Side-chain changes in a nanobody directed at a DUF1344 domain-containing protein

The site on this DUF1344 domain-containing protein from Phyllobacteriaceae mixes hydrocarbon and aromatic side chains with charged and polar groups. A binder must cover the former without leaving the latter stripped of water and unpartnered. Everything said here about structures and binding was computed, not measured.

Target sequence: MRKYIAATAIVLALASVNGAFAKDLKATVKKVDALTSSVTLDSGQTVKLPAGVKAASLKAGDKVLVTYSTDAAGKTTVQSIKPSK

Starting nanobody: QVQLQESGGGLVQAGGSLRLSCVASGRISDDVENVWFRQAPGKERKFVAAIVGSSTKYAESVKGRFTISRDNAKNTVHLQMNSLKPEDTAVYYCHSEYEDYVGGYWGKGTQVTVSS

The two are predicted to dock like this:
């Protein structure tokens, strides 16, 4: 069953030609790599940890809220990864 | 995981028209944001147009000439490009934002070449 996406947040994130809007995505941590400062999510996707987020604060099985933005060139920046629930 | 496939590119003379299509393997509905980007040779990729729900946005360089639309029944997004100019020459990429993948999904692109 497909997860619902909040339409208002998504519209604002890509409707702006001049700036990035933050989007939130719920995920489960699959793997943490402290050497590369990265985390692999249950989707299989690996993302770099943003500044201020330490690899030691995460472990496999953690539910997280990933906040990211996409700029006018389509470049994605992860802004935060925080515990969810 | 969603796959996106663009089609409809080609060679066209200035002043002409092309219609691009992007077929998604996943659901396209009002809550999925679909975007067209383009990348000219030697340039950074740039935003062209976006649609989510009934809302649309366009880059200033294409306003009045390009129209983005969505056919939910066919999981397809279109870009109607009219009054084409040589500066519209680029690879055009389809992009879709779903909540299951950071940064969304991208197609492989379709080449549009506008000759003078």
């Amino acid at each position: 069953m497909r997860k619902y996406i909040a339409a208002t947040a998504i519209v604002l994130a890509l409707a702006s030609v001049n700036g990035a809007f933050a989007k939130d995505l719920k995920a489960t941590v699959k793997k943490v790599d402290a050497l590369t400062s990265s985390v692999t999510l249950d989707s299989g996707q690996t993302v770099k940890l943003p500044a201020g987020v330490k690899a030691a604060s995460l472990k496999a099985g953690d539910k997280v809220l990933v906040t990211y933005s996409t700029d006018a060139a389509g470049k994605t920046t992860v802004q935060s990864i925080k515990p969810s629930k | 995981q969603v796959q996106l496939q663009e089609s409809g590119g080609g060679l066209v003379q200035a002043g002409g028209s092309l219609r691009l299509s992007c077929v998604a393997s996943g659901r396209i509905s009002d809550d999925v944001e679909n975007v067209w980007f383009r990348q000219a040779p030697g340039k950074e990729r740039k935003f062209v147009a976006a649609i989510v729900g009934s809302s649309t946005k366009y880059a200033e360089s294409v306003k009045g000439r390009f129209t983005i639309s969505r056919d939910n029944a066919k999981n397809t997004v279109h870009l109607q490009m009219n009054s084409l100019k040589p500066e519209d020459t680029a690879v055009y990429y389809c992009h879709s934002e779903y909540e299951d993948y950071v940064g969304g999904y991208w197609g492989k692109g379709t080449q549009v070449t506008v000759s003078s």

Numbering is sequential along each chain, with no antibody scheme applied. In the starting design, the first lead, binder Glu33 (CDR1) and Glu97 (CDR3) formed salt bridges with target Lys23. Binder Val102 (CDR3) lay against the target's strands, while framework residues met its Ala72–Gly74 loop. All mutations below are in the binder.

1. With p.His95Ser + p.Tyr101Asn, both in CDR3, predicted binding was far weaker than for the current lead. His95 had made no stable contact, whereas Tyr101 had rested on target Gln45. The variant could not be placed reliably, and neither mutation could be blamed individually.

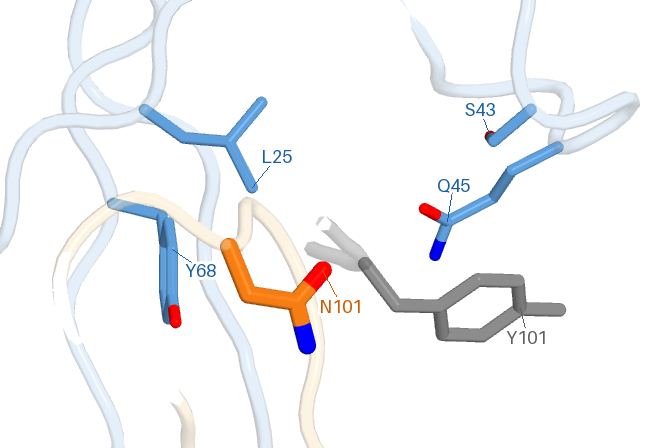
Binder p.Tyr101Asn laid onto the earlier pose near target Leu25, Ser43, Gln45 and Tyr68, with the old side chain gray, the new one orange and target residues blue. Throughout, dashed lines are the polar contacts of just the one model drawn; the text counts only contacts that most of the models share.

2. The CDR3 mutation p.Gly103Arg scored far below the current lead. Gly103 had only grazed target Tyr68 and Thr76, and arginine left the pose uncertain. A long, charged side chain may not have fitted, or the loop may have needed glycine's backbone freedom.

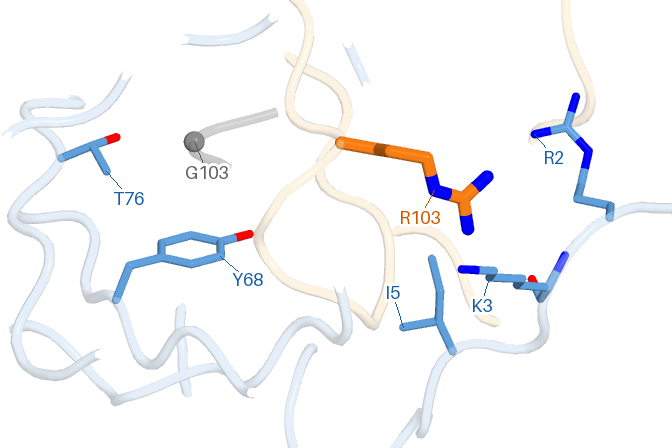
Binder p.Gly103Arg laid onto the earlier pose, with target Arg2, Lys3, Ile5, Tyr68 and Thr76.

3. For p.Asp31Asn + p.Tyr101Leu, predicted binding was essentially unchanged, and the lead was retained. Position 31 in CDR1 had no lasting contact in either form. Leucine leaned on target Gln45 as tyrosine had, suggesting that this contact needed no aromatic ring.

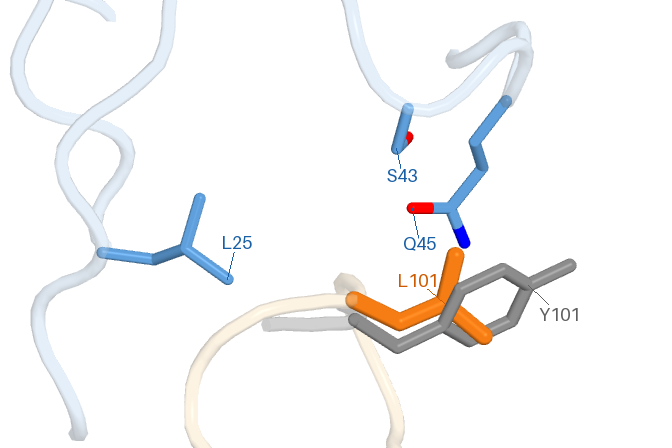
Binder p.Tyr101Leu with target Leu25, Ser43 and Gln45.

4. The pair p.Asp31Ala + p.Val102Trp made predicted binding far weaker. Val102 had nestled among target Leu25, Gln45, Val47 and Tyr68, with a backbone hydrogen bond to Gln45. No dependable pose remained. Crowding by the large indole was a plausible cause, although removal of the non-contacting Asp31 was not tested separately.

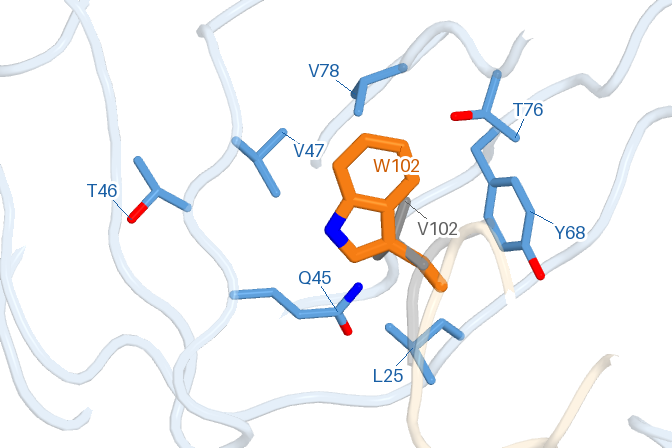
Binder p.Val102Trp with target Leu25, Gln45, Val47, Tyr68 and nearby residues.

5. In CDR2, p.Ala59Asp scored level with the current lead and was not adopted. Neither residue engaged the target, so the added charge probably stayed in solvent.

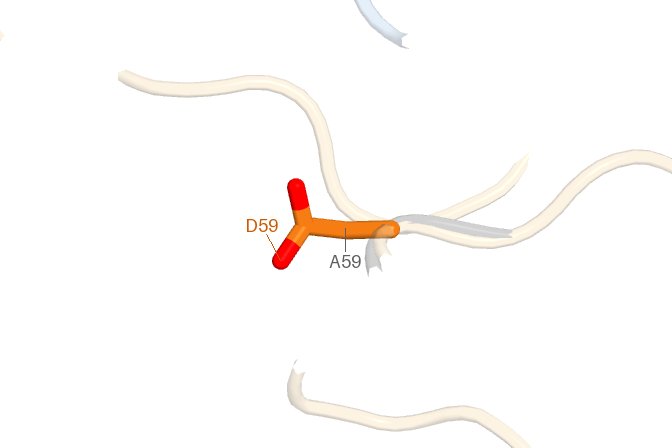
Binder p.Ala59Asp, with the old binder laid onto the new pose and no target residue close enough to draw.

6. Predicted binding was weaker with p.Tyr58Glu + p.Tyr101Gly, and the pose was unresolved. Tyr58 in CDR2 had lacked a stable target contact. Glycine removed the side chain that had met target Gln45 and may have loosened CDR3, but an indirect effect of Glu58 remained possible.

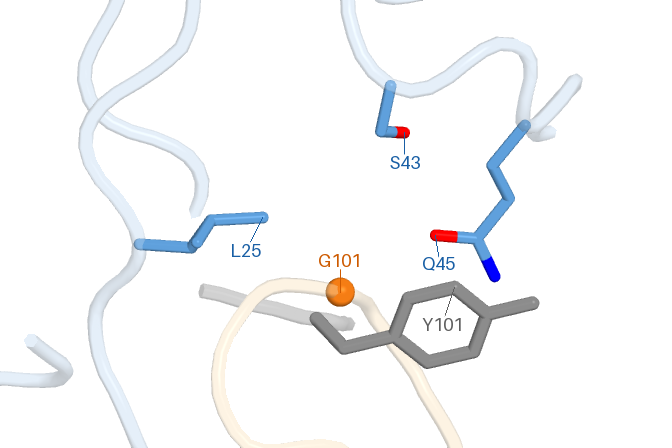
Binder p.Tyr101Gly with target Leu25, Ser43 and Gln45.

7. The mutation p.Gly103His scored far below the current lead. Glycine's light touch on target Tyr68 and Thr76 gave way to an uncertain pose. Because histidine is mostly neutral, arginine's charge seemed an insufficient explanation for step 2.

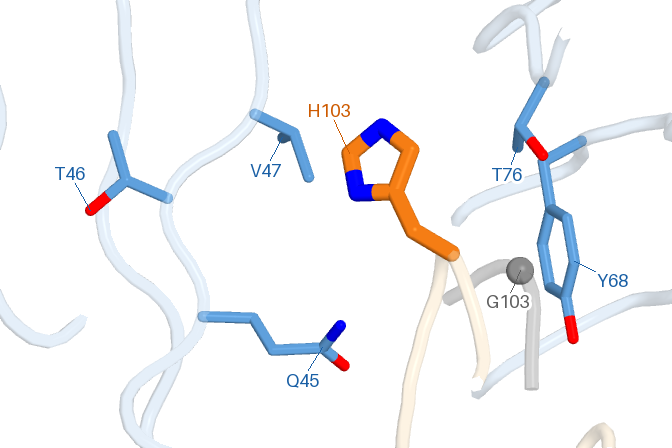
Binder p.Gly103His with target Gln45, Thr46, Val47, Tyr68 and Thr76.

8. Combining p.Tyr58Ser + p.Asp100Glu gave weaker predicted binding and no reliable pose. Tyr58 had held no target contact, and Asp100 in CDR3 had merely brushed target Leu25 and Ser43. These contacts did not explain the loss.

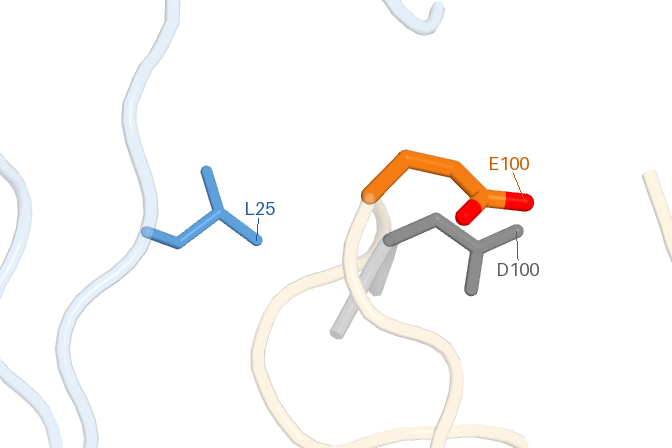
Binder p.Asp100Glu with target Leu25.

9. With p.Gly103Phe, predicted binding was far weaker, and the complex could not be modelled confidently. A nonpolar ring thus served no better than a polar or charged group beside target Tyr68 and Thr76. Limited room or a backbone shape peculiar to glycine would account for all of these results.

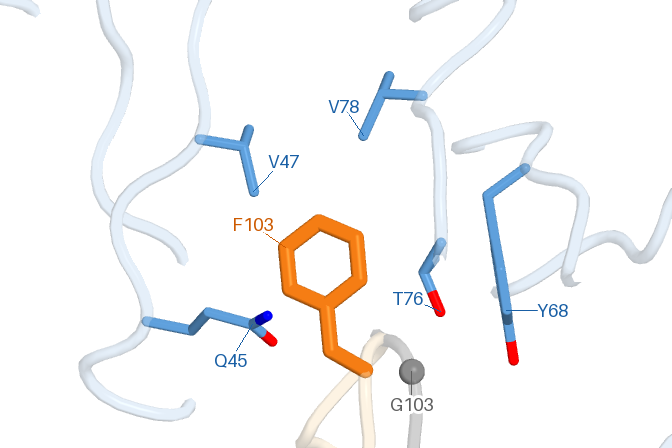
Binder p.Gly103Phe with target Gln45, Val47, Tyr68, Thr76 and Val78.

10. The variant p.Arg27Trp + p.Tyr58Gln scored on a par with the current lead and was set aside. Neither position 27 (CDR1) nor 58 had a steady target contact before or after, although binder Val52 gained one with target Ile10. Tyrosine therefore appeared dispensable at 58.

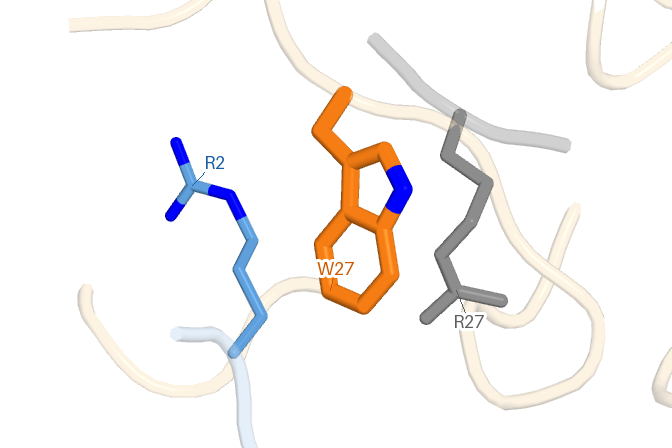
Binder p.Arg27Trp with target Arg2.

11. In CDR3, p.Glu97Leu + p.Glu99Asp made predicted binding far stronger, and the variant became the current lead. Glu97 had paired with target Lys23 and hydrogen-bonded to Tyr68; leucine instead packed against both and against Phe21 and Ala22. Glu99 had contacted target Lys3 and Ile5, whereas the shorter aspartate only skimmed Lys23, Asp24 and Leu25. The pose shifted: binder Asp31 gained a backbone hydrogen bond to target Lys23, binder Glu33 reached target Phe21, and binder Phe37 met target Thr70. Burying nonpolar surface may have outweighed the salt bridge, since charges are costly to desolvate, but the two mutations were not separated.

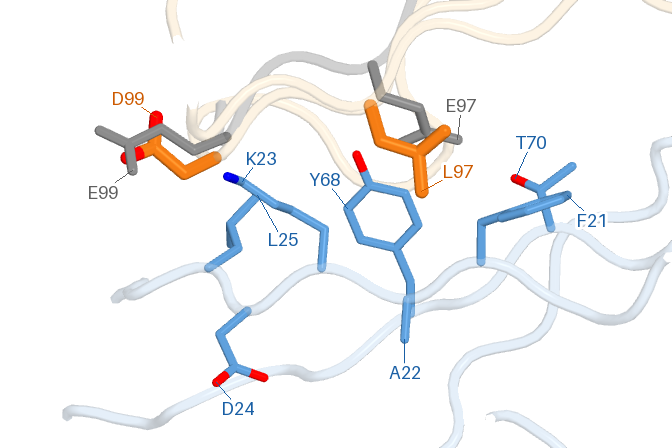
Binder p.Glu97Leu + p.Glu99Asp with target Phe21 through Leu25, Tyr68 and Thr70.

12. The single mutation p.Tyr98Arg scored above the current lead and was carried forward. Both residues formed a backbone hydrogen bond with target Tyr68, so the contacts left the gain unexplained. A positive charge beside the acidic binder residues Asp99 and Asp100 might have steadied CDR3.

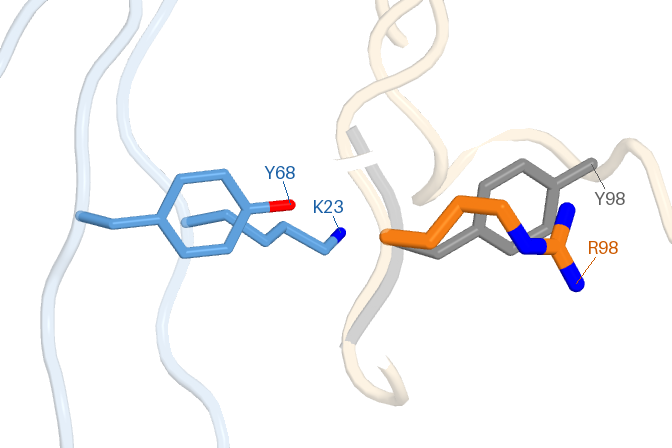
Binder p.Tyr98Arg with target Lys23 and Tyr68.

13. Predicted binding became far weaker with p.Tyr101Ser + p.Gly103Trp, and no trustworthy pose emerged. Serine removed the ring resting on target Gln45, while tryptophan added bulk near target Tyr68 and Thr76. The earlier Gly103 variants pointed to tryptophan, though serine may have contributed.

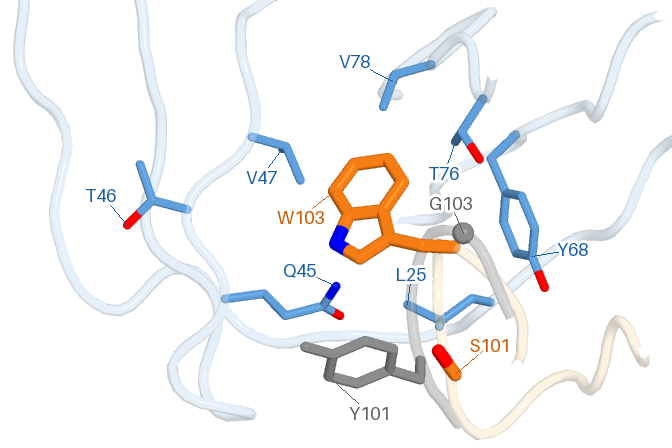
Binder p.Tyr101Ser + p.Gly103Trp laid onto the earlier pose, with target Leu25, Gln45, Tyr68, Thr76 and nearby residues.

14. For p.Glu33Leu + p.Tyr101Arg, predicted binding was stronger, and this variant became the current lead. Glu33 had by then contacted only target Phe21; leucine also reached the helix residue Leu14, plausibly suiting this oily patch better than a carboxylate. Arg101 kept the contact with target Gln45 and added a backbone hydrogen bond to Tyr68. Binder Leu97 gained target Thr70, while binder Val102 stopped packing against target Gln45. Either mutation could have supplied the benefit.

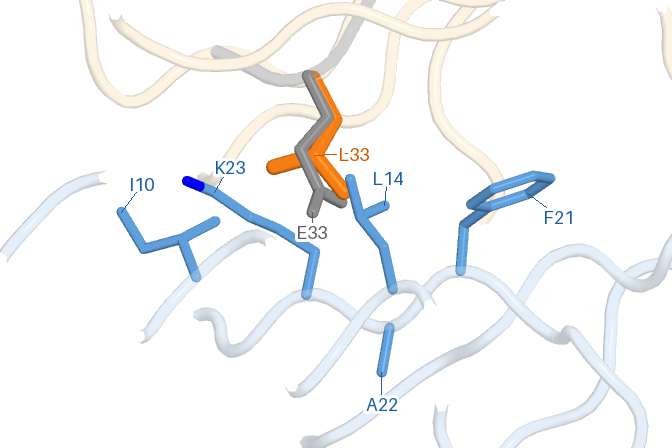
Binder p.Glu33Leu, with the old binder laid onto the new pose, near target Ile10, Leu14, Phe21, Ala22 and Lys23.

15. The pair p.Leu97Ile + p.Val102Ile scored about even with the current lead, which was kept. Ile97 lost target Ala22, whereas Ile102 preserved valine's contacts and added target Val66. Binder Phe37 and His95 both lost touch with target Thr70, including a hydrogen bond from His95. Gains and losses may have cancelled.

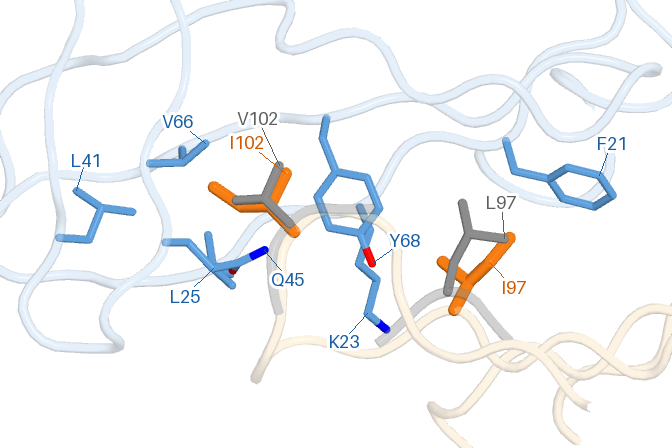
Binder p.Leu97Ile + p.Val102Ile with target Phe21, Lys23, Leu25, Val66, Tyr68 and nearby residues.

16. With p.Arg98Met + p.Asp100Ile, the design scored far below the current lead and had no well-defined pose. Arg98 had been hydrogen-bonded through the backbone to target Tyr68, and Asp100 had only grazed target Leu25. Exchanging two charged residues for hydrophobic ones may have disturbed CDR3, but the contacts did not establish this.

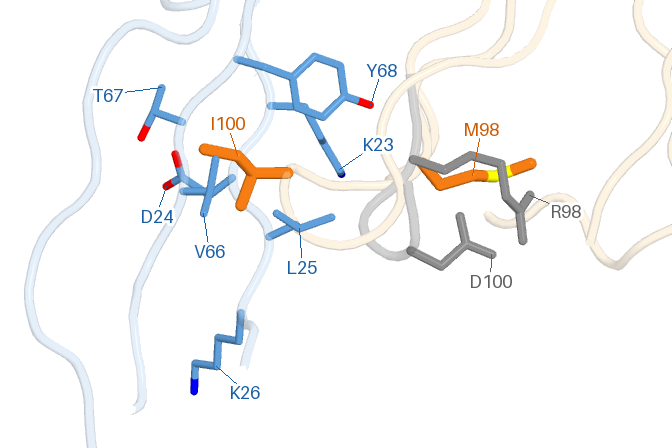
Binder p.Arg98Met + p.Asp100Ile laid onto the earlier pose, with target Lys23 through Lys26 and Val66 through Tyr68.

The best design overall came from step 14 and carried p.Glu33Leu + p.Glu97Leu + p.Tyr98Arg + p.Glu99Asp + p.Tyr101Arg. It scored far above the starting nanobody, and its interface was predicted with confidence.

Final nanobody: QVQLQESGGGLVQAGGSLRLSCVASGRISDDVLNVWFRQAPGKERKFVAAIVGSSTKYAESVKGRFTISRDNAKNTVHLQMNSLKPEDTAVYYCHSLRDDRVGGYWGKGTQVTVSS

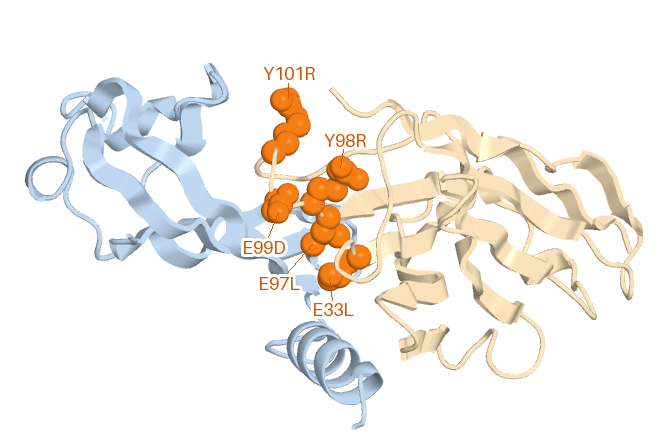
The whole final complex, with the target pale blue, the binder pale orange and side chains that differ from the start as orange spheres.

The predictions favored nonpolar cover for target Phe21 and its surroundings, supplied by binder Leu33, Val35, Phe47, Ala50 and Leu97, with Val52 against target Ile10 and Leu14. Binder positions 97 and 102 suited medium-sized aliphatic side chains, the latter lying against target Leu25, Val47 and Tyr68. Backbone hydrogen bonds linked binder Arg98 and Arg101 to target Tyr68, and binder Val102 to target Gln45. Arginine was preferred to tyrosine at 98, and position 101 accepted sizeable side chains of varied chemistry. Binder His95 met target Thr70, while framework Phe37, Phe47 and Trp106 held the target's Ala72–Gly74 loop.

The predictions argued most clearly against replacing binder Gly103 with a bulky residue. More tentatively, because these mutations came in pairs, they disfavored tryptophan at 102, small residues at 101 and hydrophobic replacement of 98 and 100 together.